# Fitting a minibinder to a 3-hydroxyacyl-ACP dehydratase

This site on a 3-hydroxyacyl-ACP dehydratase from Bacteroidia posed a problem of mixed chemistry. Nonpolar side chains lay among charged residues and exposed backbone groups, so a binder had to cover greasy surface without depriving polar atoms of their partners.

The target sequence was: MMTLPHTTNGLIPQKHPFVLVDQIISVSDKITICHFTVPENHPLVDNGKLSEGGLVENIAQTAAAGNGYQAKELGMEVPIGFIAGIKKVKIIRLPDVLSILKTIVTQENRVMDYNLIKGEVFLNDELIASCNMKIYCPS

The starting minibinder, 68 residues long, was: NLLFLKALGVALLVPYKDNKRVKEIASDAARQIDEKLKQGASKAEIKKIMDKMYDELNAAIQEEKAAR

A model of the two together, with the target as the first chain:
Amino acid sequence: MMTLPHTTNGLIPQKHPFVLVDQIISVSDKITICHFTVPENHPLVDNGKLSEGGLVENIAQTAAAGNGYQAKELGMEVPIGFIAGIKKVKIIRLPDVLSILKTIVTQENRVMDYNLIKGEVFLNDELIASCNMKIYCPS
Amino acid sequence: NLLFLKALGVALLVPYKDNKRVKEIASDAARQIDEKLKQGASKAEIKKIMDKMYDELNAAIQEEKAAR
Repeated sequence: MMTLPHTTNGLIPQKHPFVLVDQIISVSDKITICHFTVPENHPLVDNGKLSEGGLVENIAQTAAAGNGYQAKELGMEVPIGFIAGIKKVKIIRLPDVLSILKTIVTQENRVMDYNLIKGEVFLNDELIASCNMKIYCPS
Repeated sequence: NLLFLKALGVALLVPYKDNKRVKEIASDAARQIDEKLKQGASKAEIKKIMDKMYDELNAAIQEEKAAR
């Protein structure tokens, strides 16, 4: 039984330096919340800011962390998911290094092995990015 | 092309879209993962491919950043 908040170590299949989530803050049936401090030397940091790709992957890894948490709570292996589609991408602002991001992933539907999610990234309580994402999670 | 998106997430490669080595590493890993998924490979086998890809990508990205 894992107490929240918890590090995302061991909850996602990605490895350093490509990790884009630090802590899982809460997990409910449909909502996962994670935090991430933008490191200075991450591969997806360019010109002192996390890139658009970094924001999208931060959303995907937040979904992965929620799935990993639930799997660990059930004594199961951490699942591996793949981005199968991305829609409604809105990038309002790229965050500076050392910014602390809050990312909320809402599972909106599941069709067979595909999870349909909405991701929203906040900096200082302001929305800076969002998208809808289809994630393939083979059983 | 959809296989490429499935394996790696287009978002990870956007900052390096003009780097041939980065694209080849990602494309090779995506192809390998797709073949293994069709064969019913274990999560451990898939993770090994991902980990090798991440090591190679990190090396290629560090090389490009040093050249900038």

The binder met the target through a long N-terminal loop and two helices. Its loop lay against target L44, G53, V56, E57 and I83, its first helix touched target F82, and its second helix ran from target E77 and I80 past K15 and F18 to P43.

All structures and binding outcomes here were computational predictions, and none was measured. In each trial, a script made one or more replacements in the template, meaning the best binder design up to that point.

Trial 1. The replacements were L5Y and P15L in the loop and D51E in the second helix. L5 had grazed target I83, P15 had rested on target L44, and D51 had leaned on target K15. When these were introduced into the template, predicted binding declined, and the starting design stayed. L15 additionally reached target D46, but E51 only brushed target K15, and binder L12 came away from target E57. Those losses may have outweighed the new loop contacts.

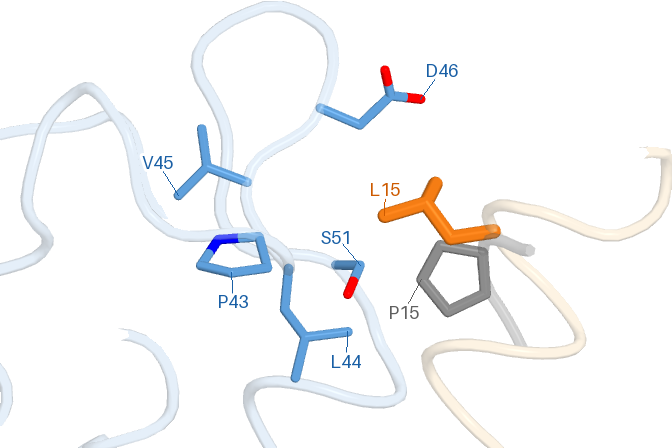
P15L is shown near target P43, L44 and D46, with the old side chain in gray, the new one in orange and target residues in blue. These views use one predicted model apiece and draw its polar contacts as dashes; only those that persist from model to model count as bonds in the text.

Trial 2. L5K, L13F and Y16F in the loop accompanied K43R in the second helix. L5 had grazed target I83, L13 had lacked a steady partner, Y16 had hydrogen-bonded to the backbone of target P43, and K43 had lain against target E77. With this set, modelled binding improved, and all four entered the template. R43 formed a salt bridge with target E77, hydrogen-bonded to its backbone and touched target P79, while the three loop residues made little or no contact. Arginine's broad, charged tip plausibly helped, although its effect was not isolated.

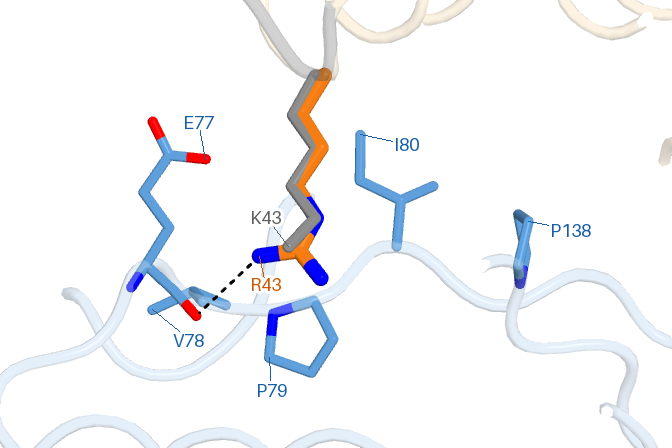
K43R is shown beside target E77, V78, P79 and I80.

Trial 3. Y54W and Q62M changed the second helix, and R68M the tail. Y54 had pressed against target Q14 and F18, Q62 had skimmed target P43, and R68 had formed a salt bridge with target D46. Predicted affinity for this variant was severely compromised, and it was discarded. No reliable binding arrangement emerged. Methionine could not preserve the salt bridge, and tryptophan may have been too bulky for the tyrosine's place.

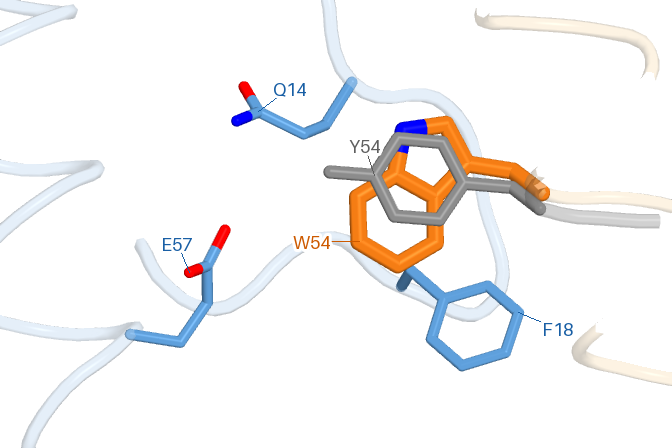
Y54W is shown with target Q14, F18 and E57.

Trial 4. A7K in the loop was combined with D51N and Y54D in the second helix. A7 had lightly touched target I83, D51 had met target K15, and Y54 had covered target Q14 and F18. When these entered the design, computed binding fell sharply, so the template stood. The binder could not be placed with confidence. Exchanging an aromatic ring for a small charged group beside target F18 was one likely cost.

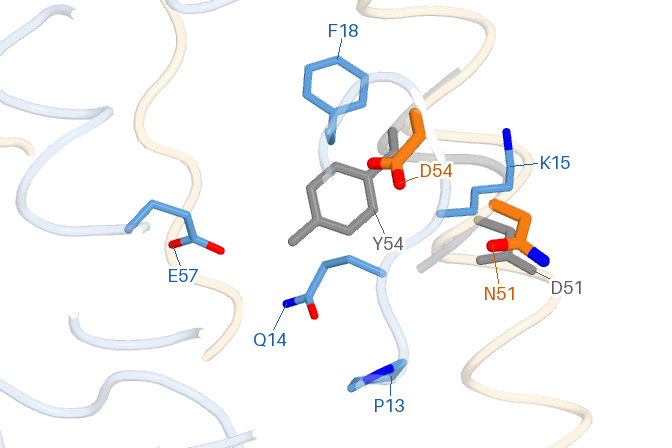
Y54D and D51N are shown near target Q14, K15 and F18.

Trial 5. The replacements were I46V, D51N and R68F. In the second helix, I46 had nestled against target I80 and F82 and D51 against target K15, while R68 had paired with target D46. Under these changes, predicted binding suffered greatly, and none was kept. The modelled complex was too uncertain to read contacts from. A shorter nonpolar side chain and the removal of charges complementary to the target could each have contributed.

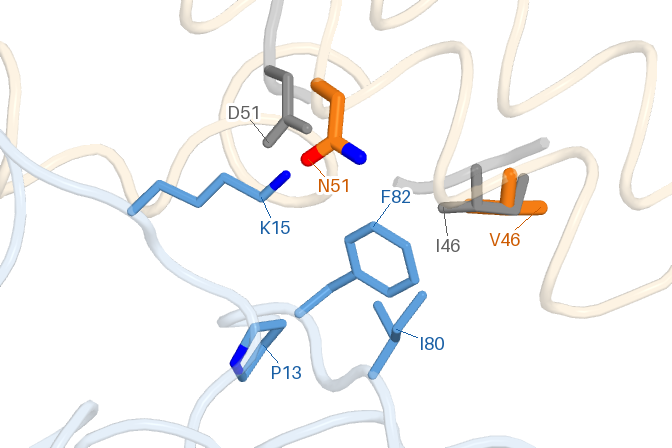
I46V and D51N are shown with target K15, I80 and F82.

Trial 6. F16R in the loop came with R43M, D51Y and I61V along the second helix. F16 had brushed target P43 and L44, R43 had paired with target E77, D51 had met target K15, and I61 had rested on target F18 and P43. Expected affinity was heavily compromised, and the template was retained. No dependable pose was found. Losing the charge opposite target E77 and trimming the cover over target F18 were both possible causes.

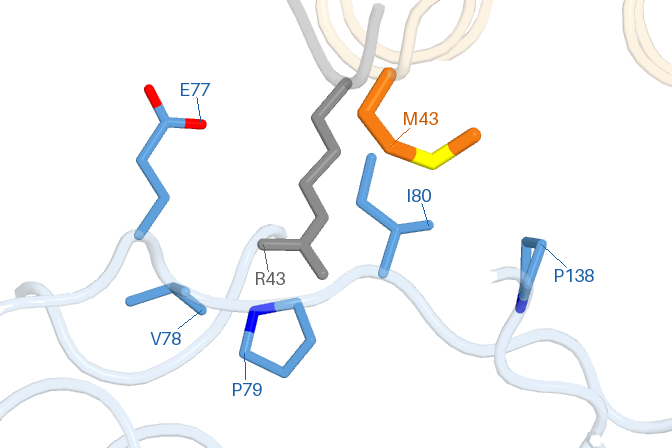
R43M is shown beside target E77, P79 and I80.

Trial 7. A11Y and L12A altered the loop, and Q62E the second helix. A11 had lain just within reach of target G53, V56 and I86, L12 had contacted target E57, and Q62 had skimmed target P43. When all three were introduced, predicted binding dropped steeply, and they were set aside. The binder's position became uncertain. Tyrosine may have needed more room than position 11 offered, but the three effects could not be separated.

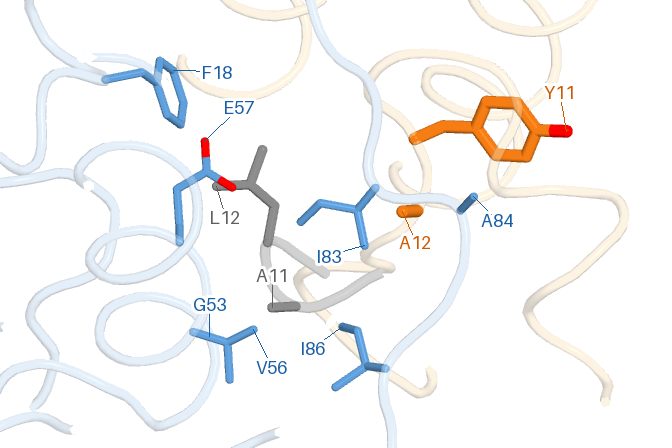
A11Y and L12A are shown near target G53, V56, E57 and I86, with the variant laid onto the earlier design's pose.

Trial 8. V10T was made alone, at a loop position that had no lasting contact with the target. With this replacement, modelled binding suffered badly, and valine stayed. T10 found no partner either. Elsewhere, binder R43 lost its salt bridge with target E77, and binder K65 lost its hydrogen bond to the backbone of target P43. Local contacts did not explain the result, though a more polar side chain might have changed how the loop settled.

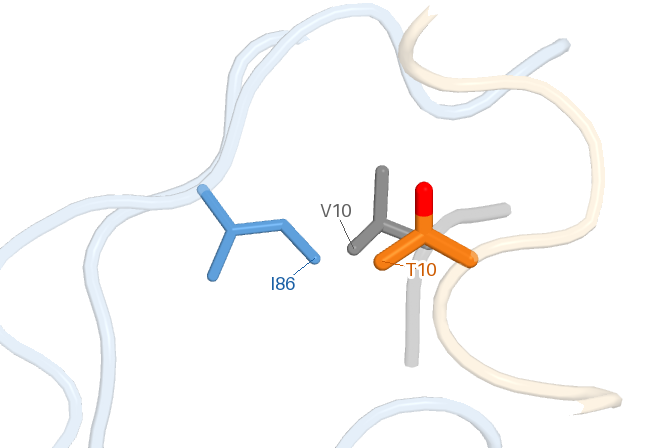
V10T is shown with target I86.

Trial 9. I46E, M50Y, D51E and N58D all fell in the second helix. I46 had contacted target I80 and F82, M50 target I80, D51 target K15, and N58 target F18. Computed affinity was greatly reduced, and the set was dropped. The prediction gave no trustworthy arrangement of the two chains. Carboxylates are costly to remove from water, so placing them against nonpolar surface at positions 46 and 58 probably did harm.

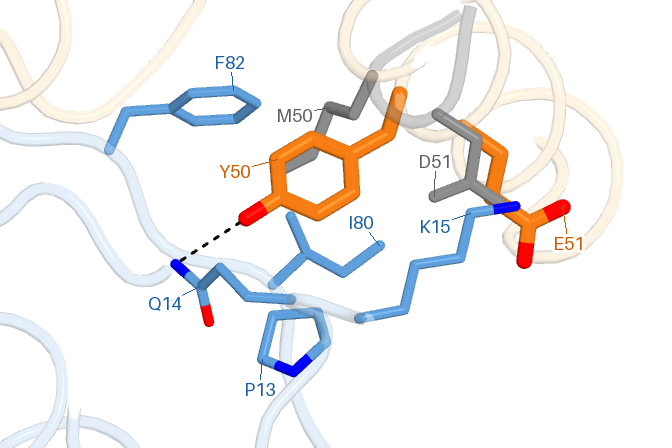
M50Y and D51E are shown near target P13, K15 and I80.

Trial 10. N58L was the only replacement, at a second-helix position where asparagine had lain against target F18. When it was introduced into the template, predicted binding declined steeply, and the variant was not kept. L58 touched both P17 and F18 of the target, while binder L12 lost its contact with target E57. Leucine looked chemically suited to these neighbours, and the contacts did not account for so large a decline.

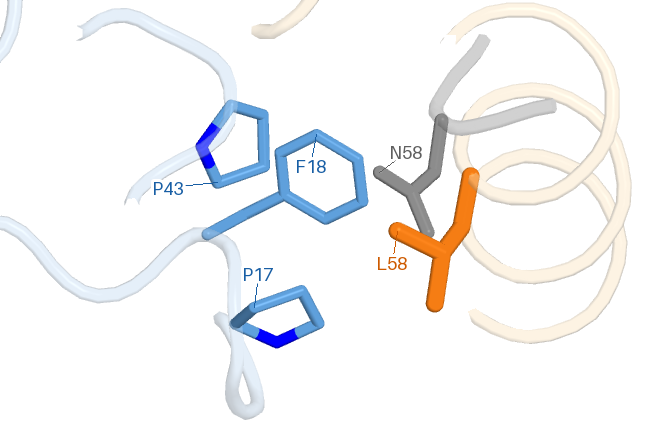
N58L is shown beside target P17, F18 and P43.

Trial 11. K6F and A7W in the loop joined I33V in the first helix. K6 had grazed target I83 and A84, A7 had grazed target I83, and I33 had rested on target F82. With this combination, expected binding suffered, and the template was unchanged. W7 settled against target I83, F6 made only glancing contacts, and V33 still met target F82. Binder L12 again left target E57, suggesting that the added rings displaced another part of the loop.

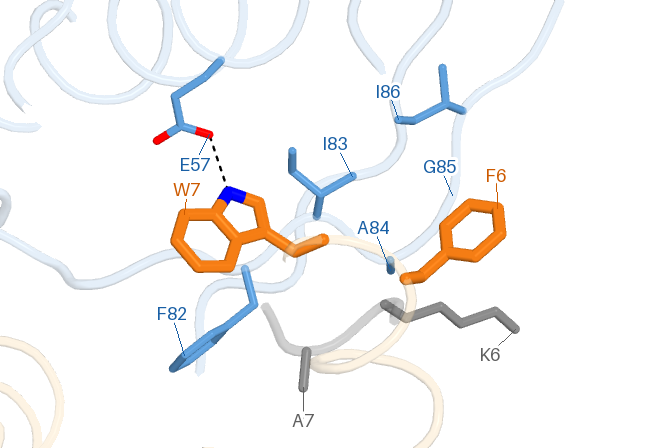
K6F and A7W are shown along target F82, I83, A84 and G85.

Trial 12. K6G and K17E in the loop were combined with N58L. K6 had brushed target I83 and A84, K17 had made no steady contact, and N58 had touched target F18. Predicted affinity improved, and this variant became the template. The binder shifted on the target, with L58 covering target P17, F18 and P43. In the loop, L3 reached target K87, F4 reached target I86 and L12 reached target V56. Because N58L alone had fared poorly, the gain apparently depended on one or both loop replacements, perhaps through glycine's greater backbone freedom.

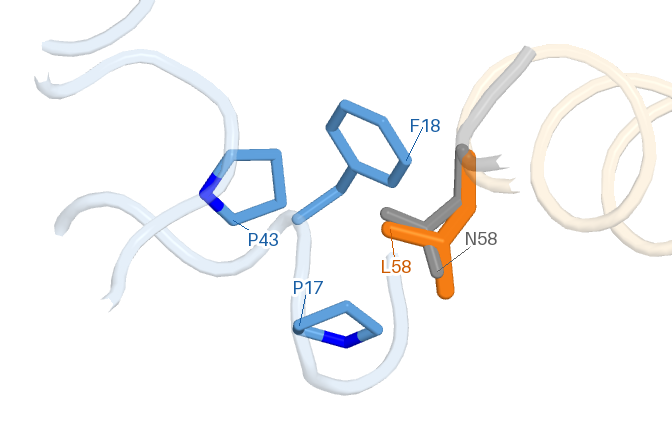
N58L is shown among target P17, F18 and P43.

Trial 13. L12A in the loop accompanied K47Y and D55P in the second helix. In the shifted pose, L12 had contacted target V56, I83, I86 and M133, and its backbone had hydrogen-bonded to target E57. K47 had leaned on target P13, and D55 had lacked a stable partner. When these were introduced, computed binding fell far below the template's, and the variant was rejected. No pose could be trusted. Proline lacks the amide hydrogen that a helix uses, making D55P a reasonable suspect.

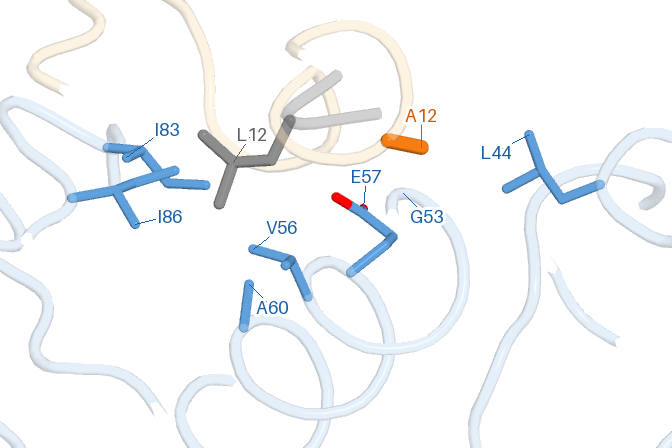
L12A is shown with target V56, E57, I83 and I86.

Trial 14. N1F replaced the binder's first residue, which had made faint contact with target K88. With this replacement, predicted binding suffered, and asparagine stayed. F1 found no steady partner, and the pose moved. Binder R43 gained contacts, but L3, F4 and L8 parted from target K87, I86 and F82, respectively. The new ring seemed to unsettle the loop without gaining a place of its own.

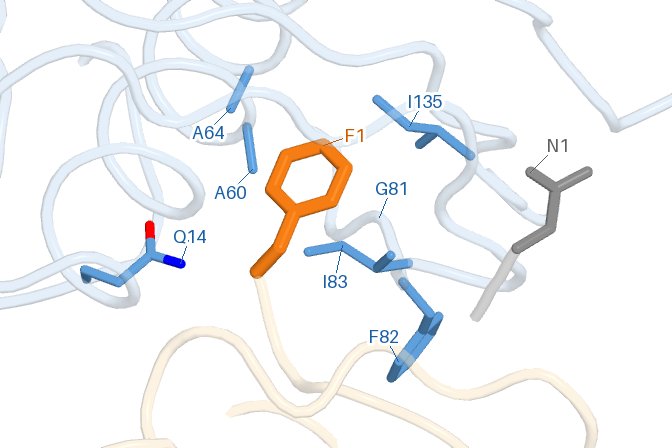
N1F is shown with target G81, F82 and I83, with the old binder laid onto the new pose.

Trial 15. The replacements were F16K, D51E and L58M. In the loop, F16 had lain over target E52, G53 and V56, while in the second helix D51 had met target K15 and L58 had covered target P17, F18 and P43. Modelled affinity was badly compromised, and the template held. The complex had no convincing geometry. Lysine probably made a poor substitute for a ring against target V56, although either helix replacement could also have mattered.

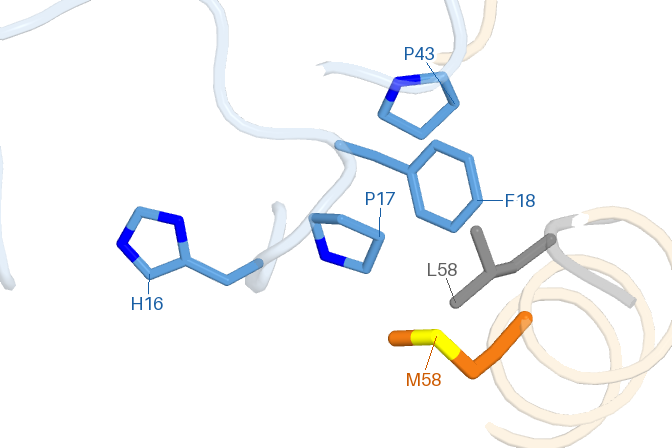
L58M is shown near target P17, F18 and P43.

Trial 16. L3Y and L12I in the loop came with I61L in the second helix. L3 had touched target K87, L12 had sat among target V56, I83, I86 and M133, and I61 had spanned target F18 and P43. When these were introduced, predicted binding declined, and none was carried forward. Y3 added target G85, but I12 lacked the backbone hydrogen bond to target E57, L61 lost target P43, and binder K65 lost a salt bridge with target D46. Isoleucine's branch close to the backbone may have hindered the loop's approach.

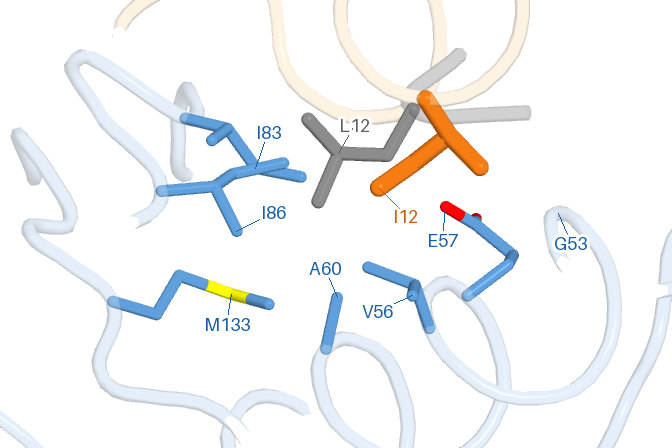
L12I is shown with target G53, V56, E57 and I83.

Trial 17. N1H and L12V in the loop were joined by L37M in the first helix and M50K in the second. N1 had grazed target K88, L12 had occupied the patch around target V56 and I83, L37 had met target F82, and M50 had rested on target I80. With these four, expected binding suffered heavily, and the template remained. The binder could not be reliably positioned. A charge beside target I80 and valine's branching at position 12 were plausible liabilities.

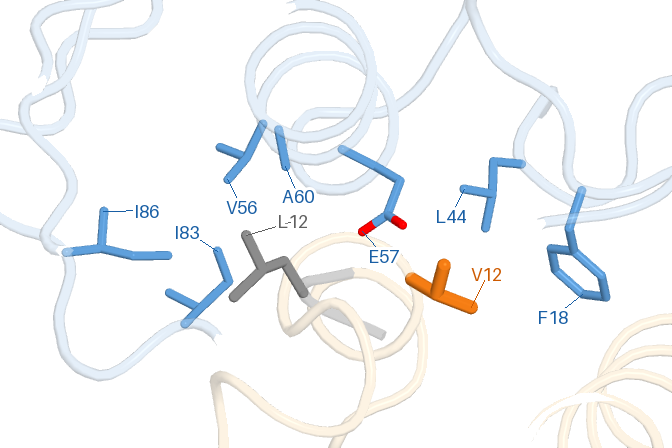
L12V is shown near target V56, E57 and I83, with the variant laid onto the earlier design's pose.

Trial 18. L12A was made alone. The loop leucine had contacted target V56, I83, I86 and M133, with its backbone hydrogen-bonded to target E57. Predicted affinity was greatly improved, and the variant became the template. A12 gave up target I86 and M133 but lay against target V56, E57 and I83 and kept the hydrogen bond. The backbone of binder F13 now bonded to target E57 as well, suggesting that the smaller side chain let the loop sit closer. The declines in trials 7 and 13 therefore probably reflected the accompanying replacements or, in trial 7, the different template.

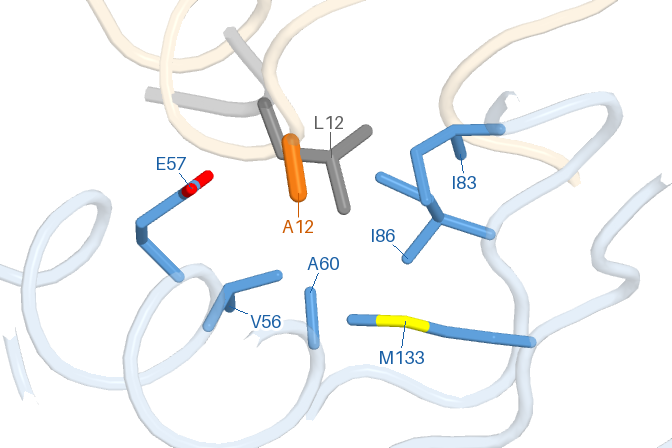
L12A is shown among target V56, E57, I83, I86 and M133.

The best design overall came from trial 18 and carried L5K, K6G, L12A, L13F, Y16F, K17E, K43R and N58L. It was predicted to bind far better than the starting design, with a confidently modelled interface.

Its sequence was: NLLFKGALGVAAFVPFEDNKRVKEIASDAARQIDEKLKQGASRAEIKKIMDKMYDELLAAIQEEKAAR

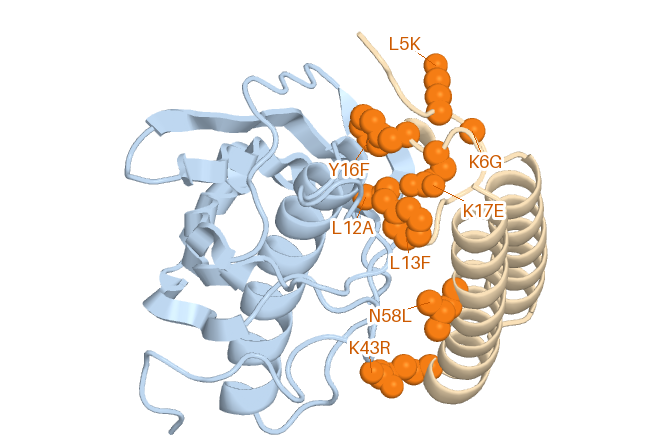
The whole final complex is shown with the target in pale blue, the binder in pale orange and side chains that differ from the start as orange spheres.

For this target, the predictions favored a binder loop that offered its backbone for hydrogen bonding, from G9 to target I83 and from positions 12 and 13 to target E57. Alanine suited position 12 better than leucine, the only gain traced to a single replacement. Nonpolar side chains surrounded it in the final model, with V10 on target F82, F13 against target F18 and L44, and F16 against target V56 and V89.

Along the helices, the predictions favored a nonpolar face bordered by complementary charges. Binder I33, L37, I46 and M50 covered the patch formed by target I80 and F82, while Y54, L57, L58 and I61 gathered around target F18, although leucine at 58 was favored only alongside K6G and K17E. Binder R43 lay by target E77, D51 and D55 faced target K15, and K65 and R68 paired with target D46.

The predictions disfavored threonine at binder position 10 and phenylalanine at position 1. On weaker evidence from combined replacements, they also argued against charges on the nonpolar contacts, removal of the arginines at 43 and 68, proline within the second helix, bulky rings at 6, 7 and 11, and valine or isoleucine at 12.